Nanobody substitutions against a Telluria group response regulator

The target is a response regulator from the Telluria group: METKSPWIAVVDDDAAICRALVRLLRSAGLSARAFPGGAAFLQAISEQHPCCVILDVHMPELTGLDVQARLATLAPEMGVILISGHPKPQEQFRALHQLPLAYLQKPVNDQLLLDAIAQVYPQGLLS

The starting nanobody and first reference, numbered sequentially: QVQLVETGGGSVQAGDSLTLSCAASERDLRFYSIGWYRQVPGKEREPVAALFLVDDLENYADSVEGRFTISRDNAKNTMYLRMSSLKPEDTAVYYCAAMASRPGGRPKLYWGQGTQVTVSS

Predicted structure:
Amino acid sequence: METKSPWIAVVDDDAAICRALVRLLRSAGLSARAFPGGAAFLQAISEQHPCCVILDVHMPELTGLDVQARLATLAPEMGVILISGHPKPQEQFRALHQLPLAYLQKPVNDQLLLDAIAQVYPQGLLS
Amino acid sequence: QVQLVETGGGSVQAGDSLTLSCAASERDLRFYSIGWYRQVPGKEREPVAALFLVDDLENYADSVEGRFTISRDNAKNTMYLRMSSLKPEDTAVYYCAAMASRPGGRPKLYWGQGTQVTVSS
Repeated sequence: METKSPWIAVVDDDAAICRALVRLLRSAGLSARAFPGGAAFLQAISEQHPCCVILDVHMPELTGLDVQARLATLAPEMGVILISGHPKPQEQFRALHQLPLAYLQKPVNDQLLLDAIAQVYPQGLLS
Repeated sequence: QVQLVETGGGSVQAGDSLTLSCAASERDLRFYSIGWYRQVPGKEREPVAALFLVDDLENYADSVEGRFTISRDNAKNTMYLRMSSLKPEDTAVYYCAAMASRPGGRPKLYWGQGTQVTVSS
């Protein structure tokens, strides 16, 4: 009867941030999985796409902006929410080329993140 | 579907000000990332200014920072680009854009039809 539920990816090389965000999302009734970096995330979605990814900008090897640019081709239907501890104007400007759903500064406000997700994916769709 | 309509373009002289408007229908723009882009014939469309969802962070291209201001009026479901100290190099077609998705659908970057801004020296 139920098909696979939509899920949200969290991509951050800081394991504590991944744990906190997954816990937040699950406490709000959302399905979530964490990834420690962009390469692991891109490999994992080859079979199934999340409906939305929460994506850290500053990661080794592949930055969140690098991943965002690749998603524009590989999975243009996926919502992207960028997060950054130290937003810089040049990075924010680069993100505009693929206009994300949101660009949030760490520490991420719980309610603002959940509101951004709810606007794109009504709660009935994500539970 | 989001339908975006730009107005306010026109011909002005260098140093003048102009305000562009982008009215949205069917969906509430305050809950999506929104922005202004421009295109000069023969060049790729480039970002000018944006408002990111949730933190109201304004972002500007270097070439317009200090001269252009993006804002929104939630009661009218309308975004604005106030352009001051206009230069001939600001001449372009200006487009508003929104990143929106539907339940079960693809997120898409929706575009208005564009409004011409011409700045003579």

All structures and binding effects here are predicted, not measured.

The first mutant makes Phe31Ser, Gly35Tyr, Val54Leu and Leu109Ile across the binder's three CDRs. Phe31 meets target Gln119, Val54 meets target Leu112 and Ala116, and Leu109 rests on target Leu99, which Gly35 grazes. These substitutions would impair predicted recognition. True?

Prediction: True, recognition would be impaired. No reliable pose emerges, and no single substitution can be blamed.

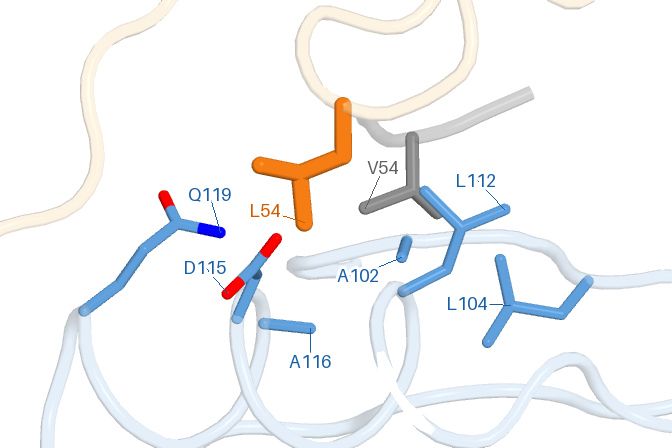
Val54Leu (old side chain gray, new orange) with target Leu112, Asp115 and Ala116 (blue). These views use one predicted model apiece and draw its polar contacts as dashes; the discussion ignores those that don't recur across predictions.

Binder Ala97 in CDR3 just brushes target Leu99. What is the predicted binding outcome of Ala97Leu?

Prediction: A reduction. The binder has no dependable placement, perhaps because leucine is too bulky for the base of this loop.

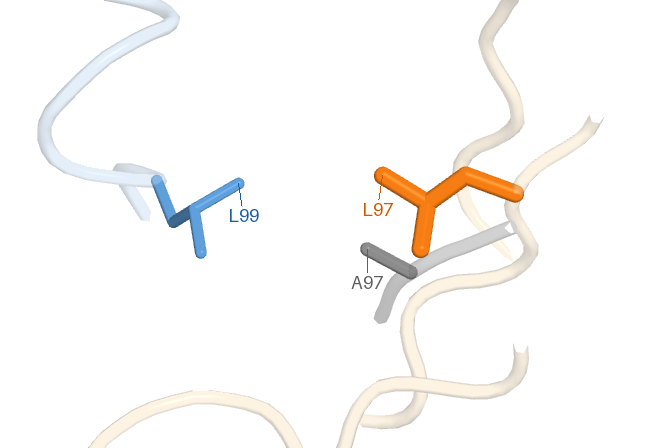
Ala97Leu beside target Leu99.

Phe31Ser, Ser33Tyr, Ala50Val and Val54Met alter CDR1 and CDR2. Ser33 touches target Leu99 and hydrogen-bonds to the target backbone at Pro100 and Leu101. Phe31 meets target Gln119, Ala50 target Leu96, and Val54 target Leu112 and Ala116. Could you say whether this mutant is expected to attach better?

Prediction: No, it attaches less well. Its pose is uncertain. Tyrosine may crowd the target backbone, though its effect is not isolated.

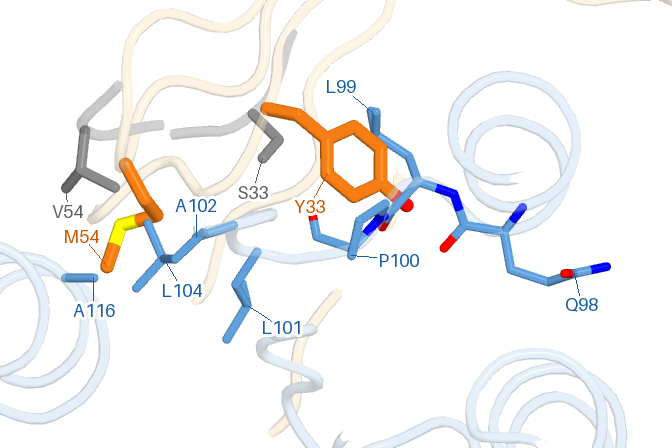
Ser33Tyr and Val54Met laid onto the reference pose, with target Pro100, Leu101 and Ala116.

Binder Phe52 in CDR2 lies against target Leu96, Pro100 and Tyr103. Phe52Tyr would impair predicted recognition. True?

Prediction: Not true; recognition stays steady. Tyrosine keeps those contacts and hydrogen-bonds to the backbone of target Gln92. That bond may only repay the cost of removing water from the hydroxyl. The reference is unchanged.

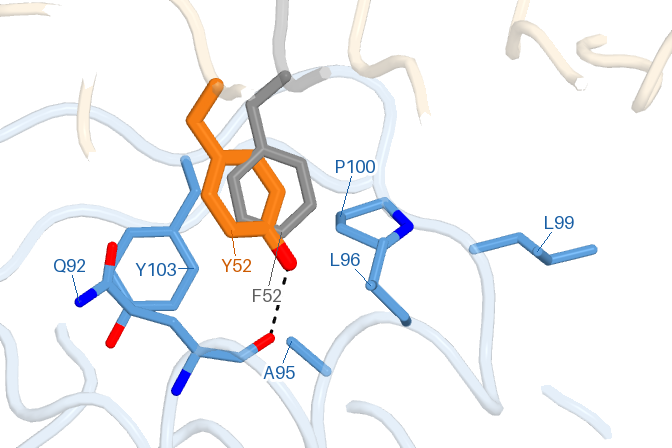
Phe52Tyr with target Gln92, Leu96, Pro100 and Tyr103.

Binder Ser101 in CDR3 contacts target Val120. What is the predicted binding outcome of Ser101Ala?

Prediction: No meaningful shift. Alanine touches target Gln119 and Val120, and the hydroxyl seems dispensable. The reference keeps serine.

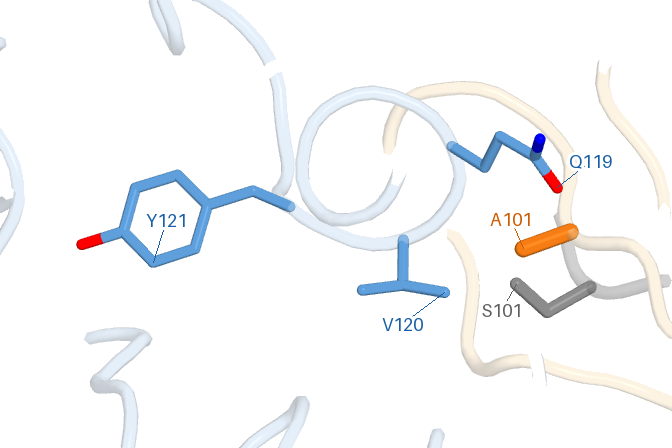
Ser101Ala with target Gln119, Val120 and Tyr121.

Ser33Arg replaces the CDR1 serine that bonds to the backbone of target Pro100 and Leu101. Could you say whether the binder is expected to attach better?

Prediction: No, it attaches less well. No convincing pose is found. Arginine is probably too long for a site so close to the target backbone.

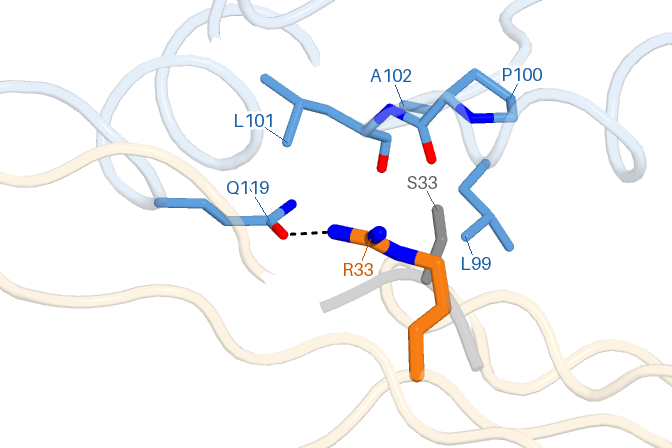
Ser33Arg with target Leu99, Pro100 and Leu101.

Ser33Thr, Ala50Leu, Leu53Val and Leu109Met span all three CDRs. Ser33 and Leu109 touch target Leu99, Ala50 touches target Leu96, and Leu53 meets target Ala102 and Ala116. This mutant would impair predicted recognition. True?

Prediction: True, recognition would be impaired. Without a trustworthy pose, contacts cannot explain the loss.

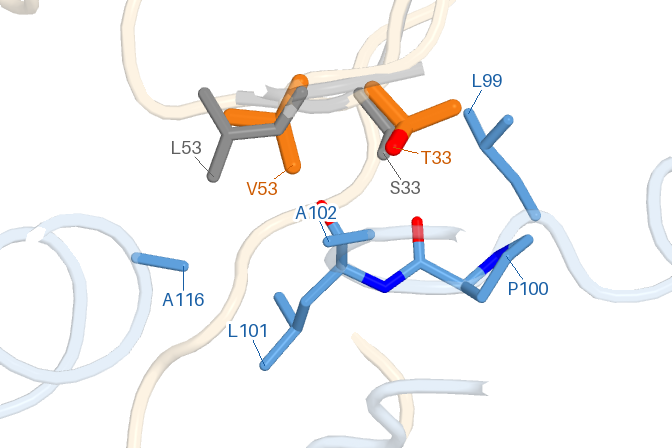
Ser33Thr and Leu53Val laid onto the reference pose, with target Pro100, Ala102 and Ala116.

Binder Ala50 in CDR2 sits against target Leu96. What is the predicted binding outcome of Ala50Val alone?

Prediction: No meaningful shift. Valine keeps that contact while the pose moves. Binder Phe52 gains target Leu101 and Ala102, but binder Ser33 loses its bond to target Leu101, so gains and losses may cancel. The starting design remains the reference.

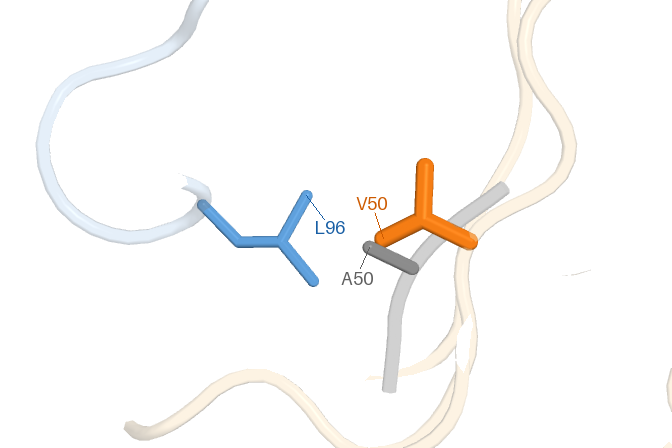
Ala50Val beside target Leu96.

Binder Tyr32 in CDR1 has no lasting contact with the target. Could you say whether the binder is expected to attach better after Tyr32Lys?

Prediction: Yes, it attaches far better. Lysine lies along target Leu101, Gln119 and Val120 and hydrogen-bonds to the Gln119 backbone. Its flexible stem probably covers nonpolar surface while its amine reaches a carbonyl. This mutant becomes the reference.

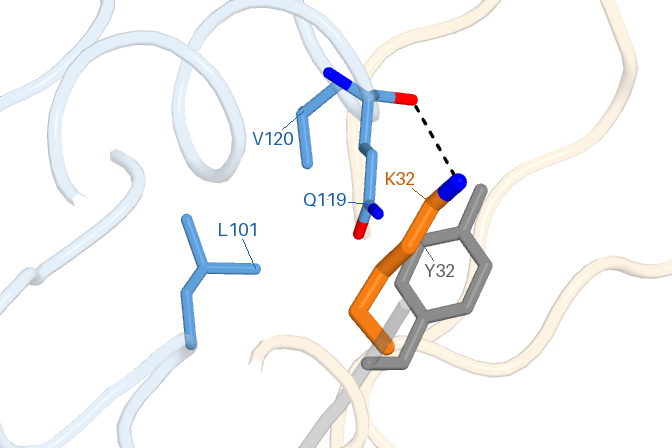
Tyr32Lys with target Leu101, Gln119 and Val120.

Binder Gly35 in CDR1 only grazes target Leu99. Gly35Asp would impair predicted recognition. True?

Prediction: True, recognition would be severely impaired. The model settles on no reliable pose. There may be little room for a side chain here, especially a charged one beside leucine.

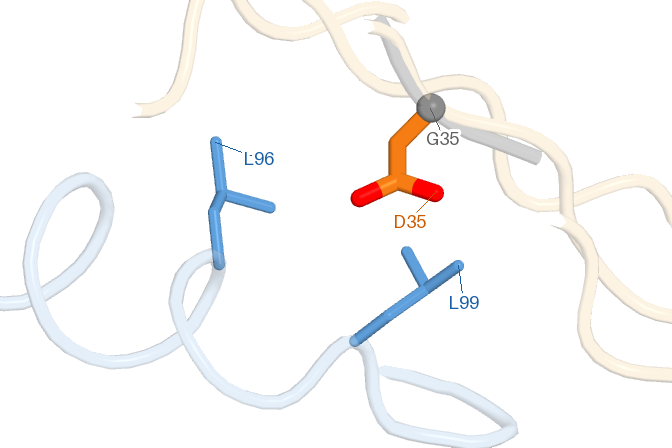
Gly35Asp laid onto the reference pose, with target Leu96 and Leu99.

Binder Met99 in CDR3 rests on target Leu101. What is the predicted binding outcome of Met99Asp?

Prediction: A reduction. The pose moves, aspartate meets target Leu99 instead, and binder Lys32 trades its bond to the backbone of target Gln119 for one to the side chain. A carboxylate probably suits these leucines poorly.

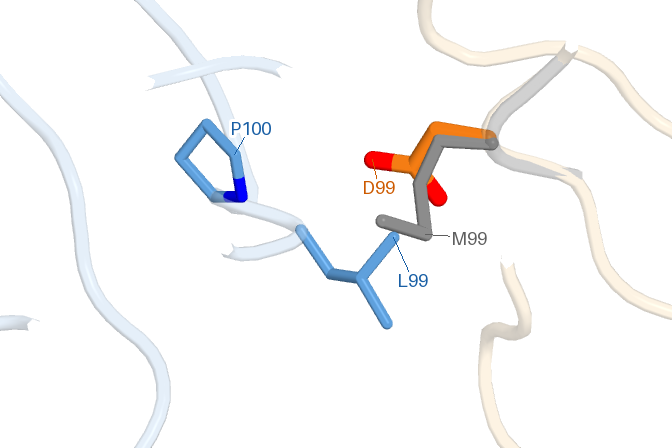
Met99Asp with target Leu99 and Pro100, the old binder laid onto the new pose.

Ser33Thr in CDR1 joins Ala98Glu, Arg106Phe and Leu109Phe in CDR3. Ser33 bonds to target Pro100 and, like Leu109, touches target Leu99. Ala98 grazes that leucine, and Arg106 skims target Cys51, Glu77 and Tyr121. Could you say whether this mutant is expected to attach better?

Prediction: No, it attaches far less well. In a shifted pose, threonine bonds to the backbone of target Leu101, glutamate finds no steady partner, and binder Lys32 loses its packing against target Leu101 and Val120. That loss may matter, but the substitutions' effects cannot be separated.

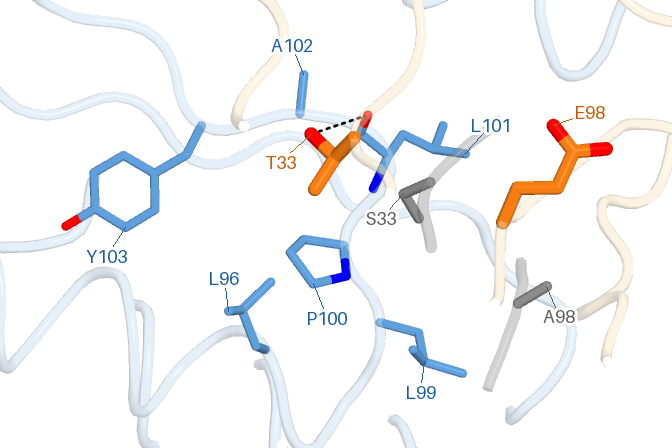
Ser33Thr and Ala98Glu with target Leu99, Pro100 and Leu101.

Binder Phe52 now contacts target Leu96 and Pro100 through Tyr103. Phe52Leu would impair predicted recognition. True?

Prediction: Not true; recognition would improve. Leucine keeps all those partners except Leu101. Binder Lys32 adds a bond to target Gln119, and binder Tyr37 moves its bond from the backbone of target Leu96 to that of His97. The smaller side chain may let its neighbours settle more favorably. This mutant becomes the reference.

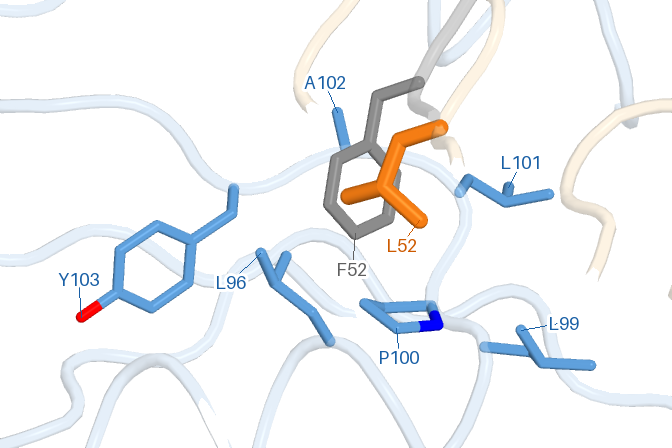
Phe52Leu with target Leu96, Pro100, Ala102 and Tyr103.

Leu52Tyr comes with Met99Trp, Ser101Ala and Pro107Ala in CDR3. Leu52 touches target Leu96, Pro100, Ala102 and Tyr103, while Met99 now only brushes target Leu99 and Leu101. Ser101 grazes target Gln119, and Pro107 meets target Val120. What is the predicted binding outcome?

Prediction: An improvement, and this mutant becomes the reference. The pose shifts, and tryptophan covers target Met78, Gly79, Leu99 and Leu101, bonding to the Leu99 backbone. Tyrosine spans target Pro100 through Tyr103. Binder Ala101 touches target Gln119, with which binder Ala107 forms a backbone-to-backbone bond. Binder Lys32 now bonds to the target backbone at Asp115, Ala116 and Ala118. The broad tryptophan ring plausibly helps, but credit belongs to the combination.

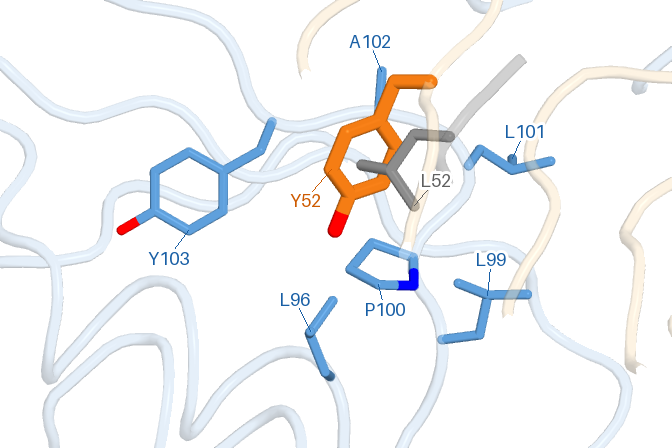
Leu52Tyr with target Pro100, Leu101, Ala102 and Tyr103.

Binder Ile34 in CDR1 makes glancing contact with target Leu99. Could you say whether the binder is expected to attach better after Ile34Val?

Prediction: No, about as before. Valine is equally peripheral, so the lost carbon probably matters little. The reference keeps isoleucine.

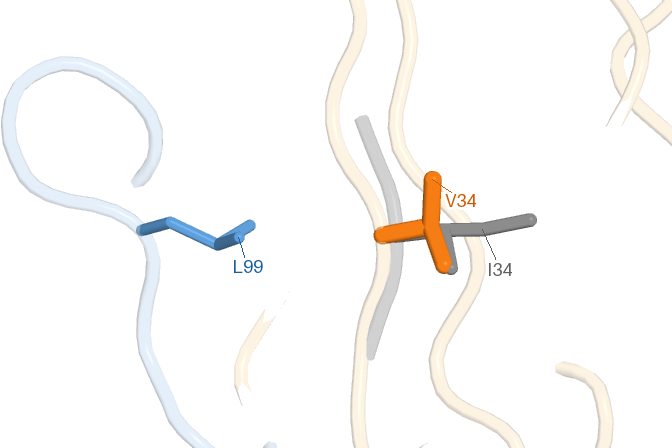
Ile34Val beside target Leu99.

Binder Ala98 in CDR3 scarcely reaches target Leu99. Ala98Ile would impair predicted recognition. True?

Prediction: True, recognition would be impaired. Isoleucine makes no firmer contact, and binder Lys32 loses its bonds to target Asp115 and Ala118. The added bulk may displace neighbouring loops.

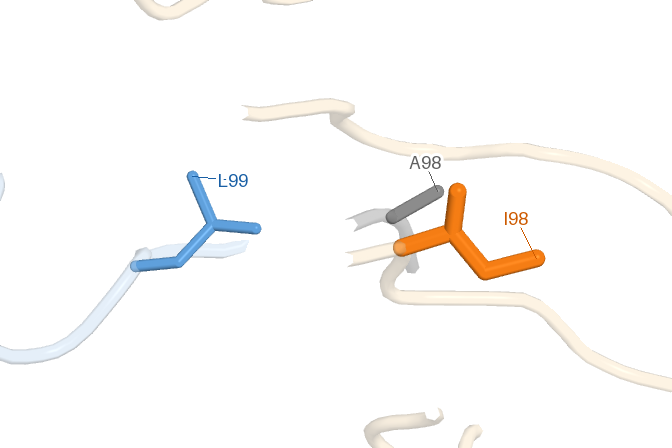
Ala98Ile beside target Leu99.

Ser33Thr, Ile34Trp, Leu57Ser and Ala101Asn alter all three CDRs. Ser33 bonds to target Pro100 and touches target Leu99 and Leu101. Ile34 grazes target Leu99, Leu57 skims target Gln92 and Tyr103, and Ala101 meets target Gln119. What is the predicted binding outcome?

Prediction: A reduction. Threonine bonds to target Leu101 and Gln119 instead, while binder Lys32 loses contact with target Leu101 and its bonds to target Asp115 and Ala116. A disturbed CDR1 is a plausible cause, though no substitution is isolated.

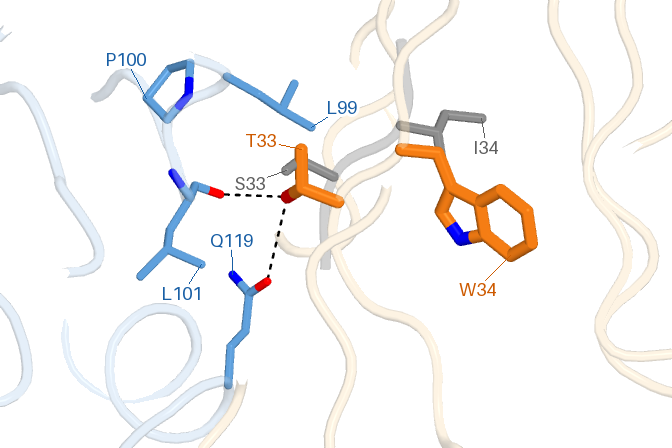
Ser33Thr and Ile34Trp with target Leu99, Pro100, Leu101 and Gln119.

The best design carries Tyr32Lys, Phe52Tyr, Met99Trp, Ser101Ala and Pro107Ala. It has a confidently modelled interface and is predicted to bind far better than the start: QVQLVETGGGSVQAGDSLTLSCAASERDLRFKSIGWYRQVPGKEREPVAALYLVDDLENYADSVEGRFTISRDNAKNTMYLRMSSLKPEDTAVYYCAAWAARPGGRAKLYWGQGTQVTVSS

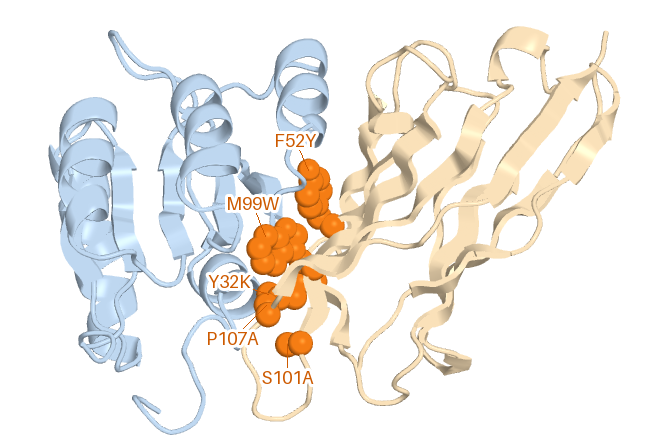
The final complex, target pale blue and binder pale orange, with side chains that differ from the start as orange spheres.

The predictions favor a binder that covers the target's nonpolar patch around Leu96, Leu99 and Leu101 and hydrogen-bonds to nearby backbone. On the binder, the clearest gain is lysine at 32, reaching the target backbone around Asp115 to Gln119. Position 33 appears to need its small serine, since every mutant replacing it fares worse, although only arginine is tested alone. Position 52 takes leucine or an aromatic ring, and 99 favors a large nonpolar side chain, with tryptophan succeeding alongside Tyr52, Ala101 and Ala107. Framework Tyr37 and Pro47 hold the target helix around Leu96, while binder Val54 covers target Leu112 and Ala116.

The predictions disfavor aspartate at binder positions 35 and 99, extra bulk at 97 and 98, and combinations that cost Lys32 its packing against target Leu101.